Side-chain replacements in a nanobody designed against a hemerythrin-like protein

The target was a hemerythrin-like domain-containing protein from Actinomycetota.

Target sequence: MCSYCGCKDIDLIGRYMDEHEQLVNELGILRRACDKQDLDAVQAACAHLAGLMQPHFDSEERSLFAVLREDEDFTEHVDDLCAEHGDLWGLFDAVKQGDFGGYKAFEDRLRVHMDREDNGLFPAAAVSLDGPSWERIMELA

Starting nanobody, numbered sequentially along the chain: DVQLQASGGGSVQAGGSLRLSCVASQNLSGYISPGWYRQVPGSQRERVALIIYFNIMSAGSVEGRFTISRDNAKNSIYLQMNNLKPEDSAVYYCRARNRRRYWGQGTQVTVSS

This is the structural model for those sequences.
Amino acid sequence: MCSYCGCKDIDLIGRYMDEHEQLVNELGILRRACDKQDLDAVQAACAHLAGLMQPHFDSEERSLFAVLREDEDFTEHVDDLCAEHGDLWGLFDAVKQGDFGGYKAFEDRLRVHMDREDNGLFPAAAVSLDGPSWERIMELA
Amino acid sequence: DVQLQASGGGSVQAGGSLRLSCVASQNLSGYISPGWYRQVPGSQRERVALIIYFNIMSAGSVEGRFTISRDNAKNSIYLQMNNLKPEDSAVYYCRARNRRRYWGQGTQVTVSS
Repeated sequence: MCSYCGCKDIDLIGRYMDEHEQLVNELGILRRACDKQDLDAVQAACAHLAGLMQPHFDSEERSLFAVLREDEDFTEHVDDLCAEHGDLWGLFDAVKQGDFGGYKAFEDRLRVHMDREDNGLFPAAAVSLDGPSWERIMELA
Repeated sequence: DVQLQASGGGSVQAGGSLRLSCVASQNLSGYISPGWYRQVPGSQRERVALIIYFNIMSAGSVEGRFTISRDNAKNSIYLQMNNLKPEDSAVYYCRARNRRRYWGQGTQVTVSS
């Protein structure tokens, strides 16, 4: 959660941060299912988690990330975050297919990724983007 | 408007180190990407390293050799340059940014072989 600015008061940033909290809650469910080696529970948790991750990553990539990529200060940072989405899907798929010991790596990587957004990209976007840019982002989200 | 004053340049032999400092006239907490750029005559300024809030982005050519840091209490950003190469010779500029870009005066770094 960003504690240094009012960036979560911007509607889309607030939505994305709320979605991060939902993802954290679902990670706890997945962890418990993996610890019990309960395949049915793992499959159910993965289904719920994918249902949150897919629209969340897609919205970021087609809207906020696309607009920020046009700014030379953010291009590389955004490209790295997009690549992390792909990496996260790879770790996710391994757990879904039965590598339950892999949930730790998946959880750690997802938490680091969300922190880089909550405490890096999102507050920077709140300061740097103007009204027309936000209008364009909201149309694409 | 923030004013930036860079220092720490000089001459060093290849393999050596230098530490660049940039002091701002006001707190940098409201600036999104303080950083260092460099320029050789006849070329465009190129990014060396930026700080995006708590994230650091560095140019590949300096990865592992240069470290950018910030000290908000001193209104300063730093560039620690290790294992310097002749190719690193350039005028180094610090920059702070919000919607506008503010540049410091350059400081010359010369690396001899």

All structures and binding effects were predicted by computation, and none was measured.

1. The first mutant combined p.Ser33Asp, p.Tyr53Phe and p.Arg101Pro, which together were predicted to impair binding. In the starting binder, Ser33 of CDR1 had hydrogen-bonded to target Asp73, Tyr53 of CDR2 had rested on target Gly120 and Pro123, and Arg101 of CDR3 had grazed target Asp71 and Glu72. The mutant could not be placed reliably. Repulsion between the new aspartate and target Asp73 was a plausible cause, although proline might also have distorted CDR3. The starting sequence remained the working design.

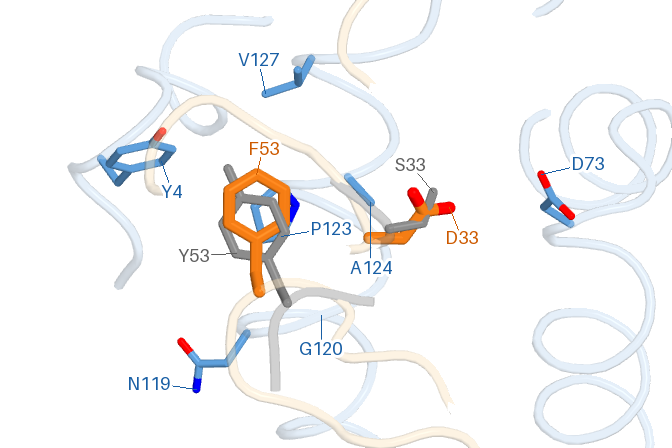
The p.Tyr53Phe and p.Ser33Asp replacements near target Asp73, Gly120 and Pro123, with old side chains in gray, new ones in orange and target residues in blue. Dashes in these pictures mark polar contacts in a single prediction; the description keeps to bonds found in a majority of the models.

2. With p.Met57Tyr in place, the modelled binder appeared to match the working design. Like methionine, the CDR2 tyrosine lay against target Glu76 and His77, and it added a hydrogen bond to His77. However, binder Asn55 lost its hydrogen bonds to target His77 and the Arg116 backbone, while contact with target Ser128 passed from binder Ile32 to Arg99. Gains and losses may have cancelled, and the replacement was not adopted.

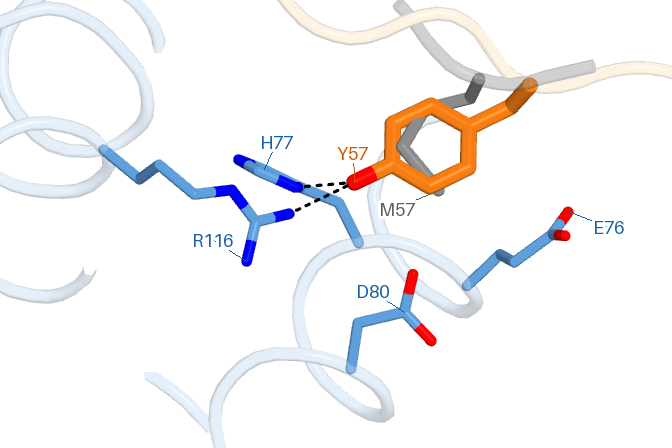
The p.Met57Tyr replacement beside target Glu76, His77, Asp80 and Arg116.

3. Relative to the working design, p.Tyr53Phe did not appreciably alter the predicted association. Without its hydroxyl, the ring stayed on target Pro123 and exchanged Gly120 for Tyr4 and Ala124, while binder Arg99 gained contact with target Ser128. The hydroxyl thus seemed dispensable, which directed suspicion toward the other replacements in the first mutant. The working design was unchanged.

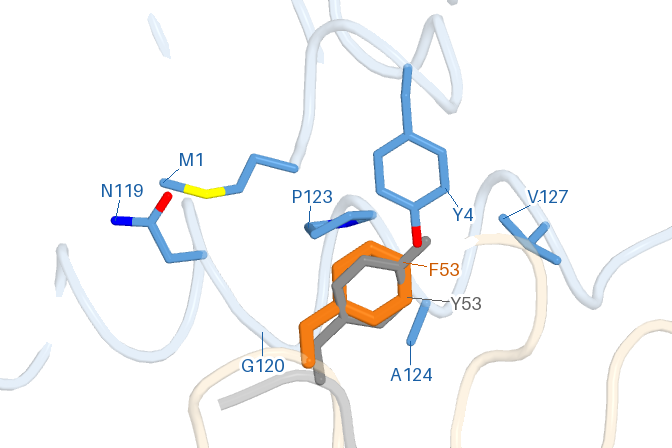
The p.Tyr53Phe replacement with target Tyr4, Gly120, Pro123 and Ala124.

4. The paired change of p.Ser33Lys and p.Arg99Met was computed to hurt binding. It removed the serine that bonded to target Asp73 and a CDR3 arginine that had touched target Asp130 and hydrogen-bonded to the Leu129 backbone. No dependable complex emerged. Lysine may have been too long for the serine's site, and methionine lacked arginine's charge and hydrogen-bond donors, but these effects could not be separated. Neither replacement was kept.

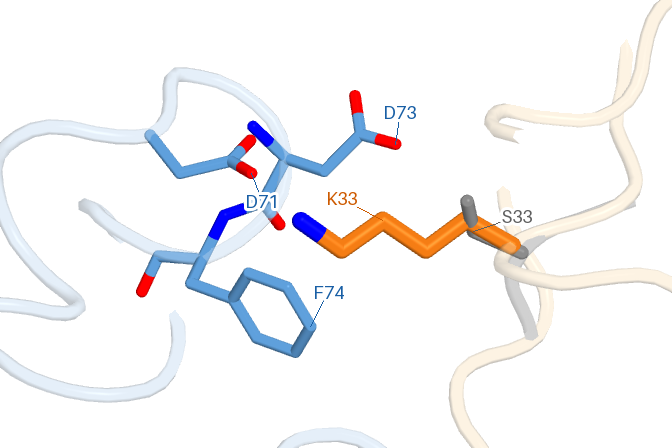
The p.Ser33Lys replacement, with the mutant laid onto the earlier design's pose, near target Asp71, Asp73 and Phe74.

5. In the mutant carrying p.Gly30Ile, p.Tyr53Val and p.Met57Tyr, predicted recognition of the target was better. Binder position 30, in CDR1, made no stable contact before or after. Val53 retained target Gly120 but released Pro123, which binder Tyr31 took up, and Tyr57 again hydrogen-bonded to target His77. Binder Arg97 gained target Ser128, whereas Ile32 left Val127 and Ser128, and Ser33 lost its bond to Asp73. Since p.Met57Tyr alone had been neutral, the benefit probably required another replacement, perhaps through a stiffer loop without glycine. All three entered the working design.

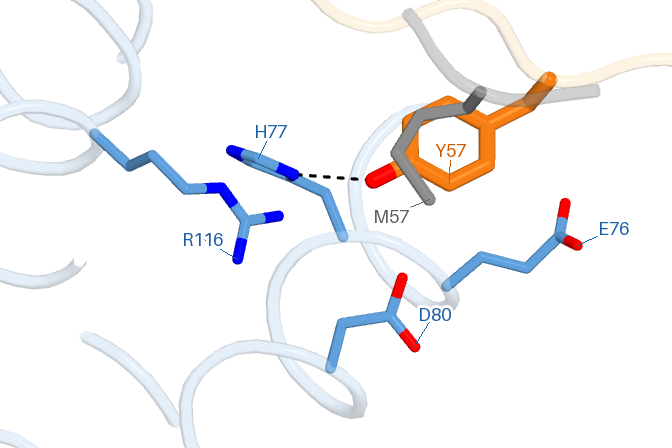
The p.Met57Tyr replacement in this mutant, with target Glu76, His77, Asp80 and Arg116.

6. Swapping in p.Leu50Met and p.Ile52Leu left the nanobody a stronger predicted binder. Both CDR2 positions kept their partners, with Met50 against target Asp73 and Leu52 against target Phe74 and His77. Elsewhere, binder Ile32 settled onto target Phe74, Ala124 and Val127, while binder Tyr31, Asn55 and Arg97 lost their packing against Pro123, His77 and Ser128, respectively. Reshaping these nonpolar side chains may have seated CDR1 better on the hydrophobic patch. Both replacements were carried forward.

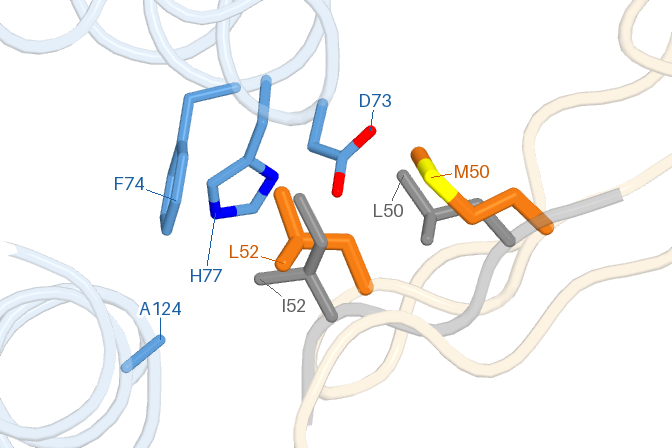
The p.Ile52Leu and p.Leu50Met replacements with target Asp73, Phe74, His77 and Ala124.

7. The next mutant paired p.Ile32Thr with p.Arg97Lys, a combination expected to impair binding. Thr32 stayed on target Ala124 and Val127 and hydrogen-bonded to Ser128, but no longer reached Phe74. In CDR3, Lys97 preserved the arginine's salt bridges to target Asp71 and Asp73, yet binder Arg101 lost the bridge it had by then formed with Asp71. Either a polar group on the hydrophobic patch or a disturbed charge network could have been responsible. The pair was discarded.

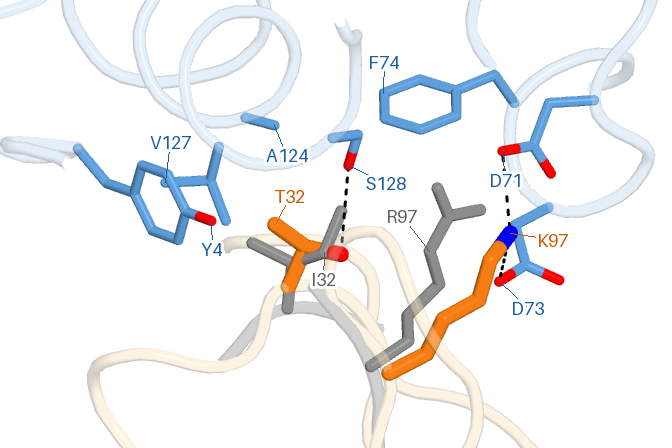
The p.Ile32Thr and p.Arg97Lys replacements among target Asp71, Asp73, Phe74, Val127 and Ser128.

8. With p.Ser33Lys alone in place, the modelled binder appeared to underperform the working design by a wide margin. Ser33 had by this stage regained its hydrogen bond to target Asp73 and sat closely against it, whereas the lysine mutant found no credible binding position. Although a positive charge might have seemed suited to an aspartate, the site probably had room only for a small side chain. Serine was retained.

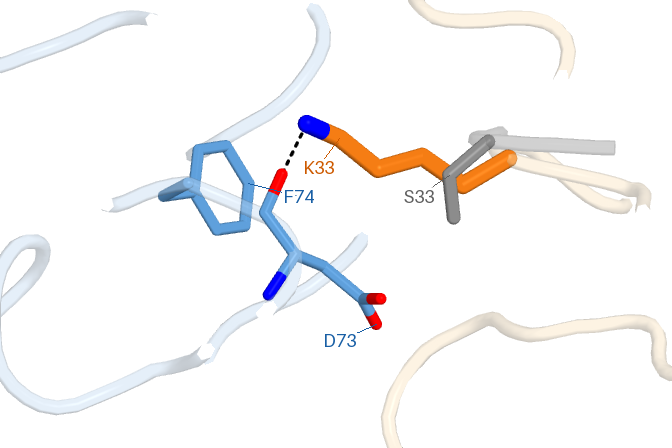
The p.Ser33Lys replacement beside target Asp73 and Phe74.

9. Relative to the working design, p.Tyr31Phe with p.Tyr57Arg weakened the computed association. Neither aromatic residue at CDR1 position 31 engaged the target steadily. Arg57 kept the tyrosine's contacts with target Glu76 and His77 and turned a hydrogen bond with Asp80 into a salt bridge, but it also brought positive charge close to target Arg116. That repulsion may have outweighed the bridge, although binder Arg99 also lost its packing against target Leu129. Both replacements were set aside.

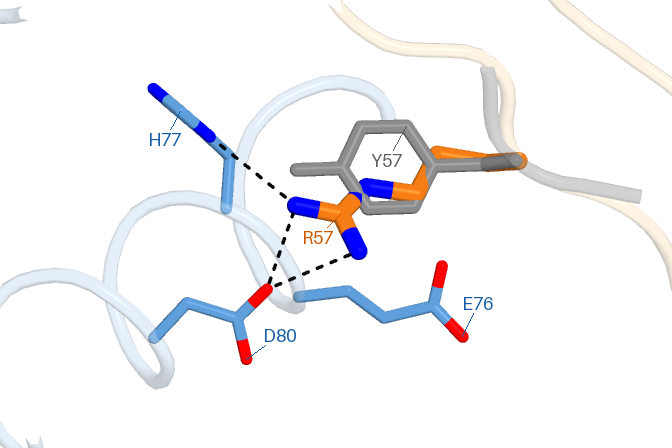
The p.Tyr57Arg replacement with target Glu76, His77 and Asp80.

10. The combined p.Asn55His and p.Tyr57Leu change hurt predicted binding. In CDR2, Asn55 had only brushed the target, whereas His55 hydrogen-bonded to target Asp115 and leaned on Arg116. Leu57 still touched target His77 but gave up Glu76 and the hydrogen bonds to His77 and Asp80. Binder Ile32 also left target Phe74, Ala124 and Val127. New contacts from binder Tyr31 to Val127, and from binder Tyr37 and Arg47 to Asp73, apparently did not compensate, and the mutant was dropped.

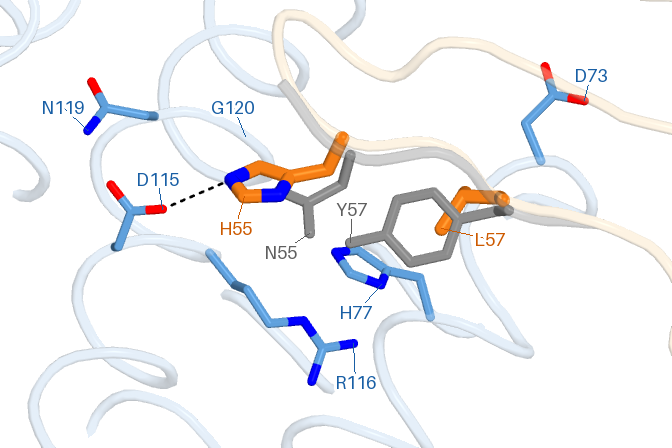
The p.Tyr57Leu and p.Asn55His replacements, with the old binder laid onto the new pose, near target His77, Asp115 and Arg116.

11. In the mutant bearing p.Val53Ala, p.Arg97Phe and p.Arg101Tyr, modelled recognition of the target was far poorer. Val53 had touched target Gly120, Arg97 had formed salt bridges with target Asp71 and Asp73, and Arg101 had paired with Asp71. The mutant's placement was too uncertain to assign contacts. Presenting uncharged rings to this acidic loop was the likeliest cause, though no replacement was isolated. The working design stood.

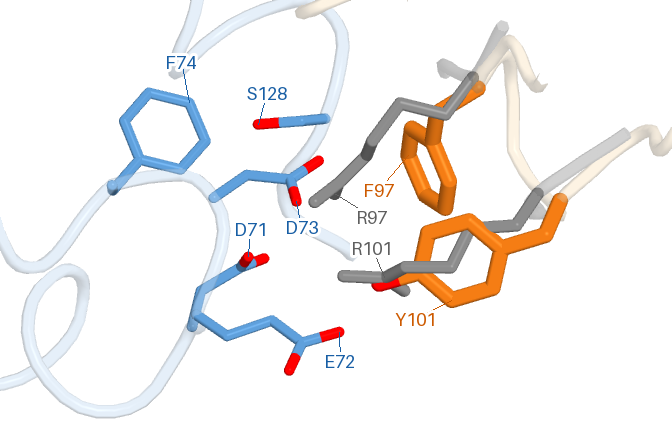
The p.Arg97Phe and p.Arg101Tyr replacements, laid onto the earlier design's pose, near target Asp71, Glu72 and Asp73.

12. Swapping in p.Met50Arg, p.Tyr57Asn and p.Arg101Tyr was predicted to leave the nanobody a weaker binder. Arg50 gained a salt bridge with target Asp73 and a hydrogen bond to the Glu72 backbone. However, the short Asn57 held no lasting contact, and Tyr101 merely skimmed target Asp71 and Asp73. Binder Arg47 also lost its bridge to target Glu76, Leu52 left Phe74, and Ile32 left Val127. The new ion pair seemed insufficient to repay such widespread losses, and none of the replacements was kept.

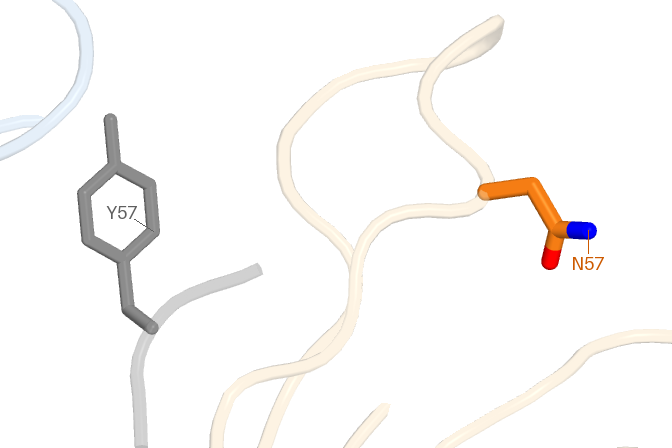
The p.Tyr57Asn replacement, with the old binder laid onto the new pose and no target residue near enough to draw.

13. A further mutant joined p.Ile32Val to p.Asn98Arg, which together improved predicted binding. The smaller Val32 held target Ala124 and Val127 while relinquishing Phe74 and Ser128. In CDR3, Asn98 had scarcely reached target Val127 and Ser128, whereas Arg98 lay against Val127, possibly using the aliphatic part of its long side chain. Credit could not be divided, but contact between binder position 32 and target Phe74 was evidently not essential. Both replacements joined the working design.

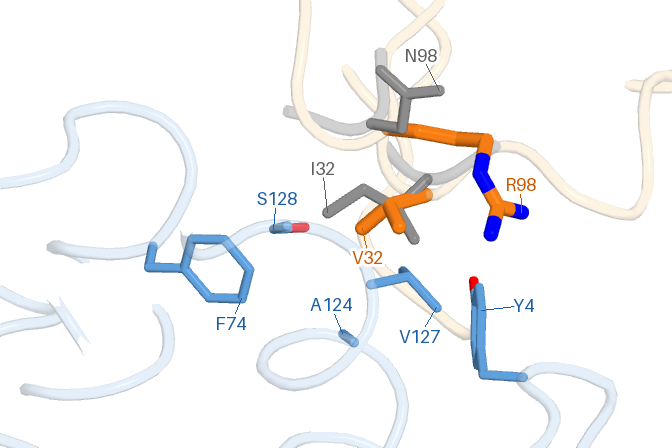
The p.Ile32Val and p.Asn98Arg replacements with target Phe74, Ala124, Val127 and Ser128.

14. With p.Pro34Leu in place, the nanobody was predicted to outbind the working design. Neither residue at this CDR1 position made a persistent target contact, and binder Val53 lost its contact with target Gly120. The contacts therefore did not explain the gain, although removing proline's backbone constraint might have helped the loop settle. The replacement was adopted.

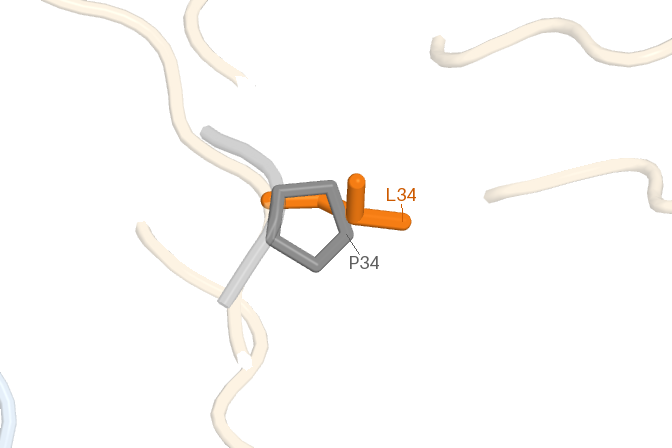
The p.Pro34Leu replacement, with no target residue close enough to be shown.

15. Relative to the working design, p.Leu52Ala with p.Arg101Glu greatly weakened the predicted association. Leu52 had rested against target Phe74 and His77, whereas alanine only grazed Asp73. Glu101 forfeited the salt bridge with target Asp71 and placed negative charge near Glu72. Lost packing and repulsion probably both contributed, despite new contacts from binder Tyr37, Phe54 and Tyr57. The mutant was rejected.

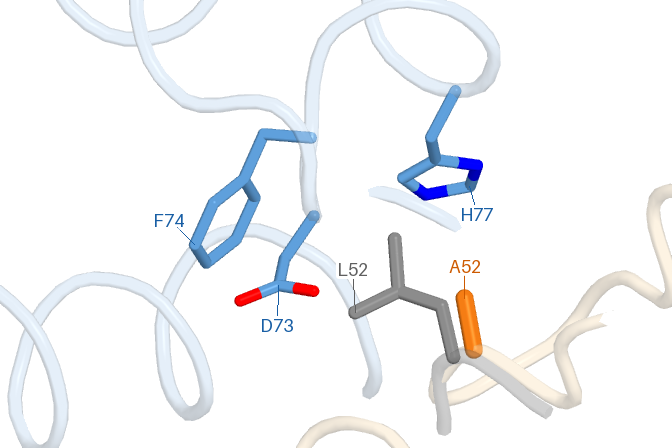
The p.Leu52Ala replacement with target Asp73, Phe74 and His77.

The best design overall was mutant 14, which carried p.Gly30Ile, p.Ile32Val, p.Pro34Leu, p.Leu50Met, p.Ile52Leu, p.Tyr53Val, p.Met57Tyr and p.Asn98Arg. Its interface was modelled with confidence, and its predicted binding was far better than that of the starting nanobody.

Final sequence: DVQLQASGGGSVQAGGSLRLSCVASQNLSIYVSLGWYRQVPGSQRERVAMILVFNIYSAGSVEGRFTISRDNAKNSIYLQMNNLKPEDSAVYYCRARRRRRYWGQGTQVTVSS

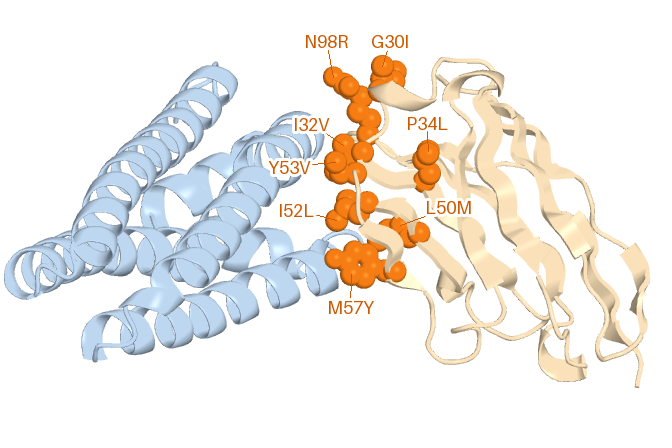
The whole final complex, with the target in pale blue, the binder in pale orange and side chains that differ from the start as orange spheres.

Taken together, the predictions favored a binder that met the target's acidic loop with positive charge. Binder Arg95, Arg97 and Arg101 formed salt bridges across target Asp71 and Asp73, and framework Arg47 paired with Glu76 on the adjoining helix. Target Asp73 was also served by a small hydrogen-bond donor, binder Ser33, and by packing from Met50. On the helical surfaces, the favored binder residues were a substantial aliphatic side chain at 52 against target Phe74 and His77, a tyrosine at 57 spanning Glu76, His77 and Asp80, and a compact nonpolar residue at 32 on Ala124 and Val127, accompanied by Arg98. Leucine was preferred to proline at 34 despite making no steady contact.

The predictions most clearly disfavored lysine at binder position 33. With less certainty, because the replacements came in combination, they also argued against aspartate at 33, threonine at 32, truncating Leu52, exchanging Tyr57 for arginine, leucine or asparagine, and giving up Arg97 or Arg101. An added salt bridge or hydrogen bond did not improve predicted binding when it came with a nearby like charge or with broad losses of packing and polar contacts.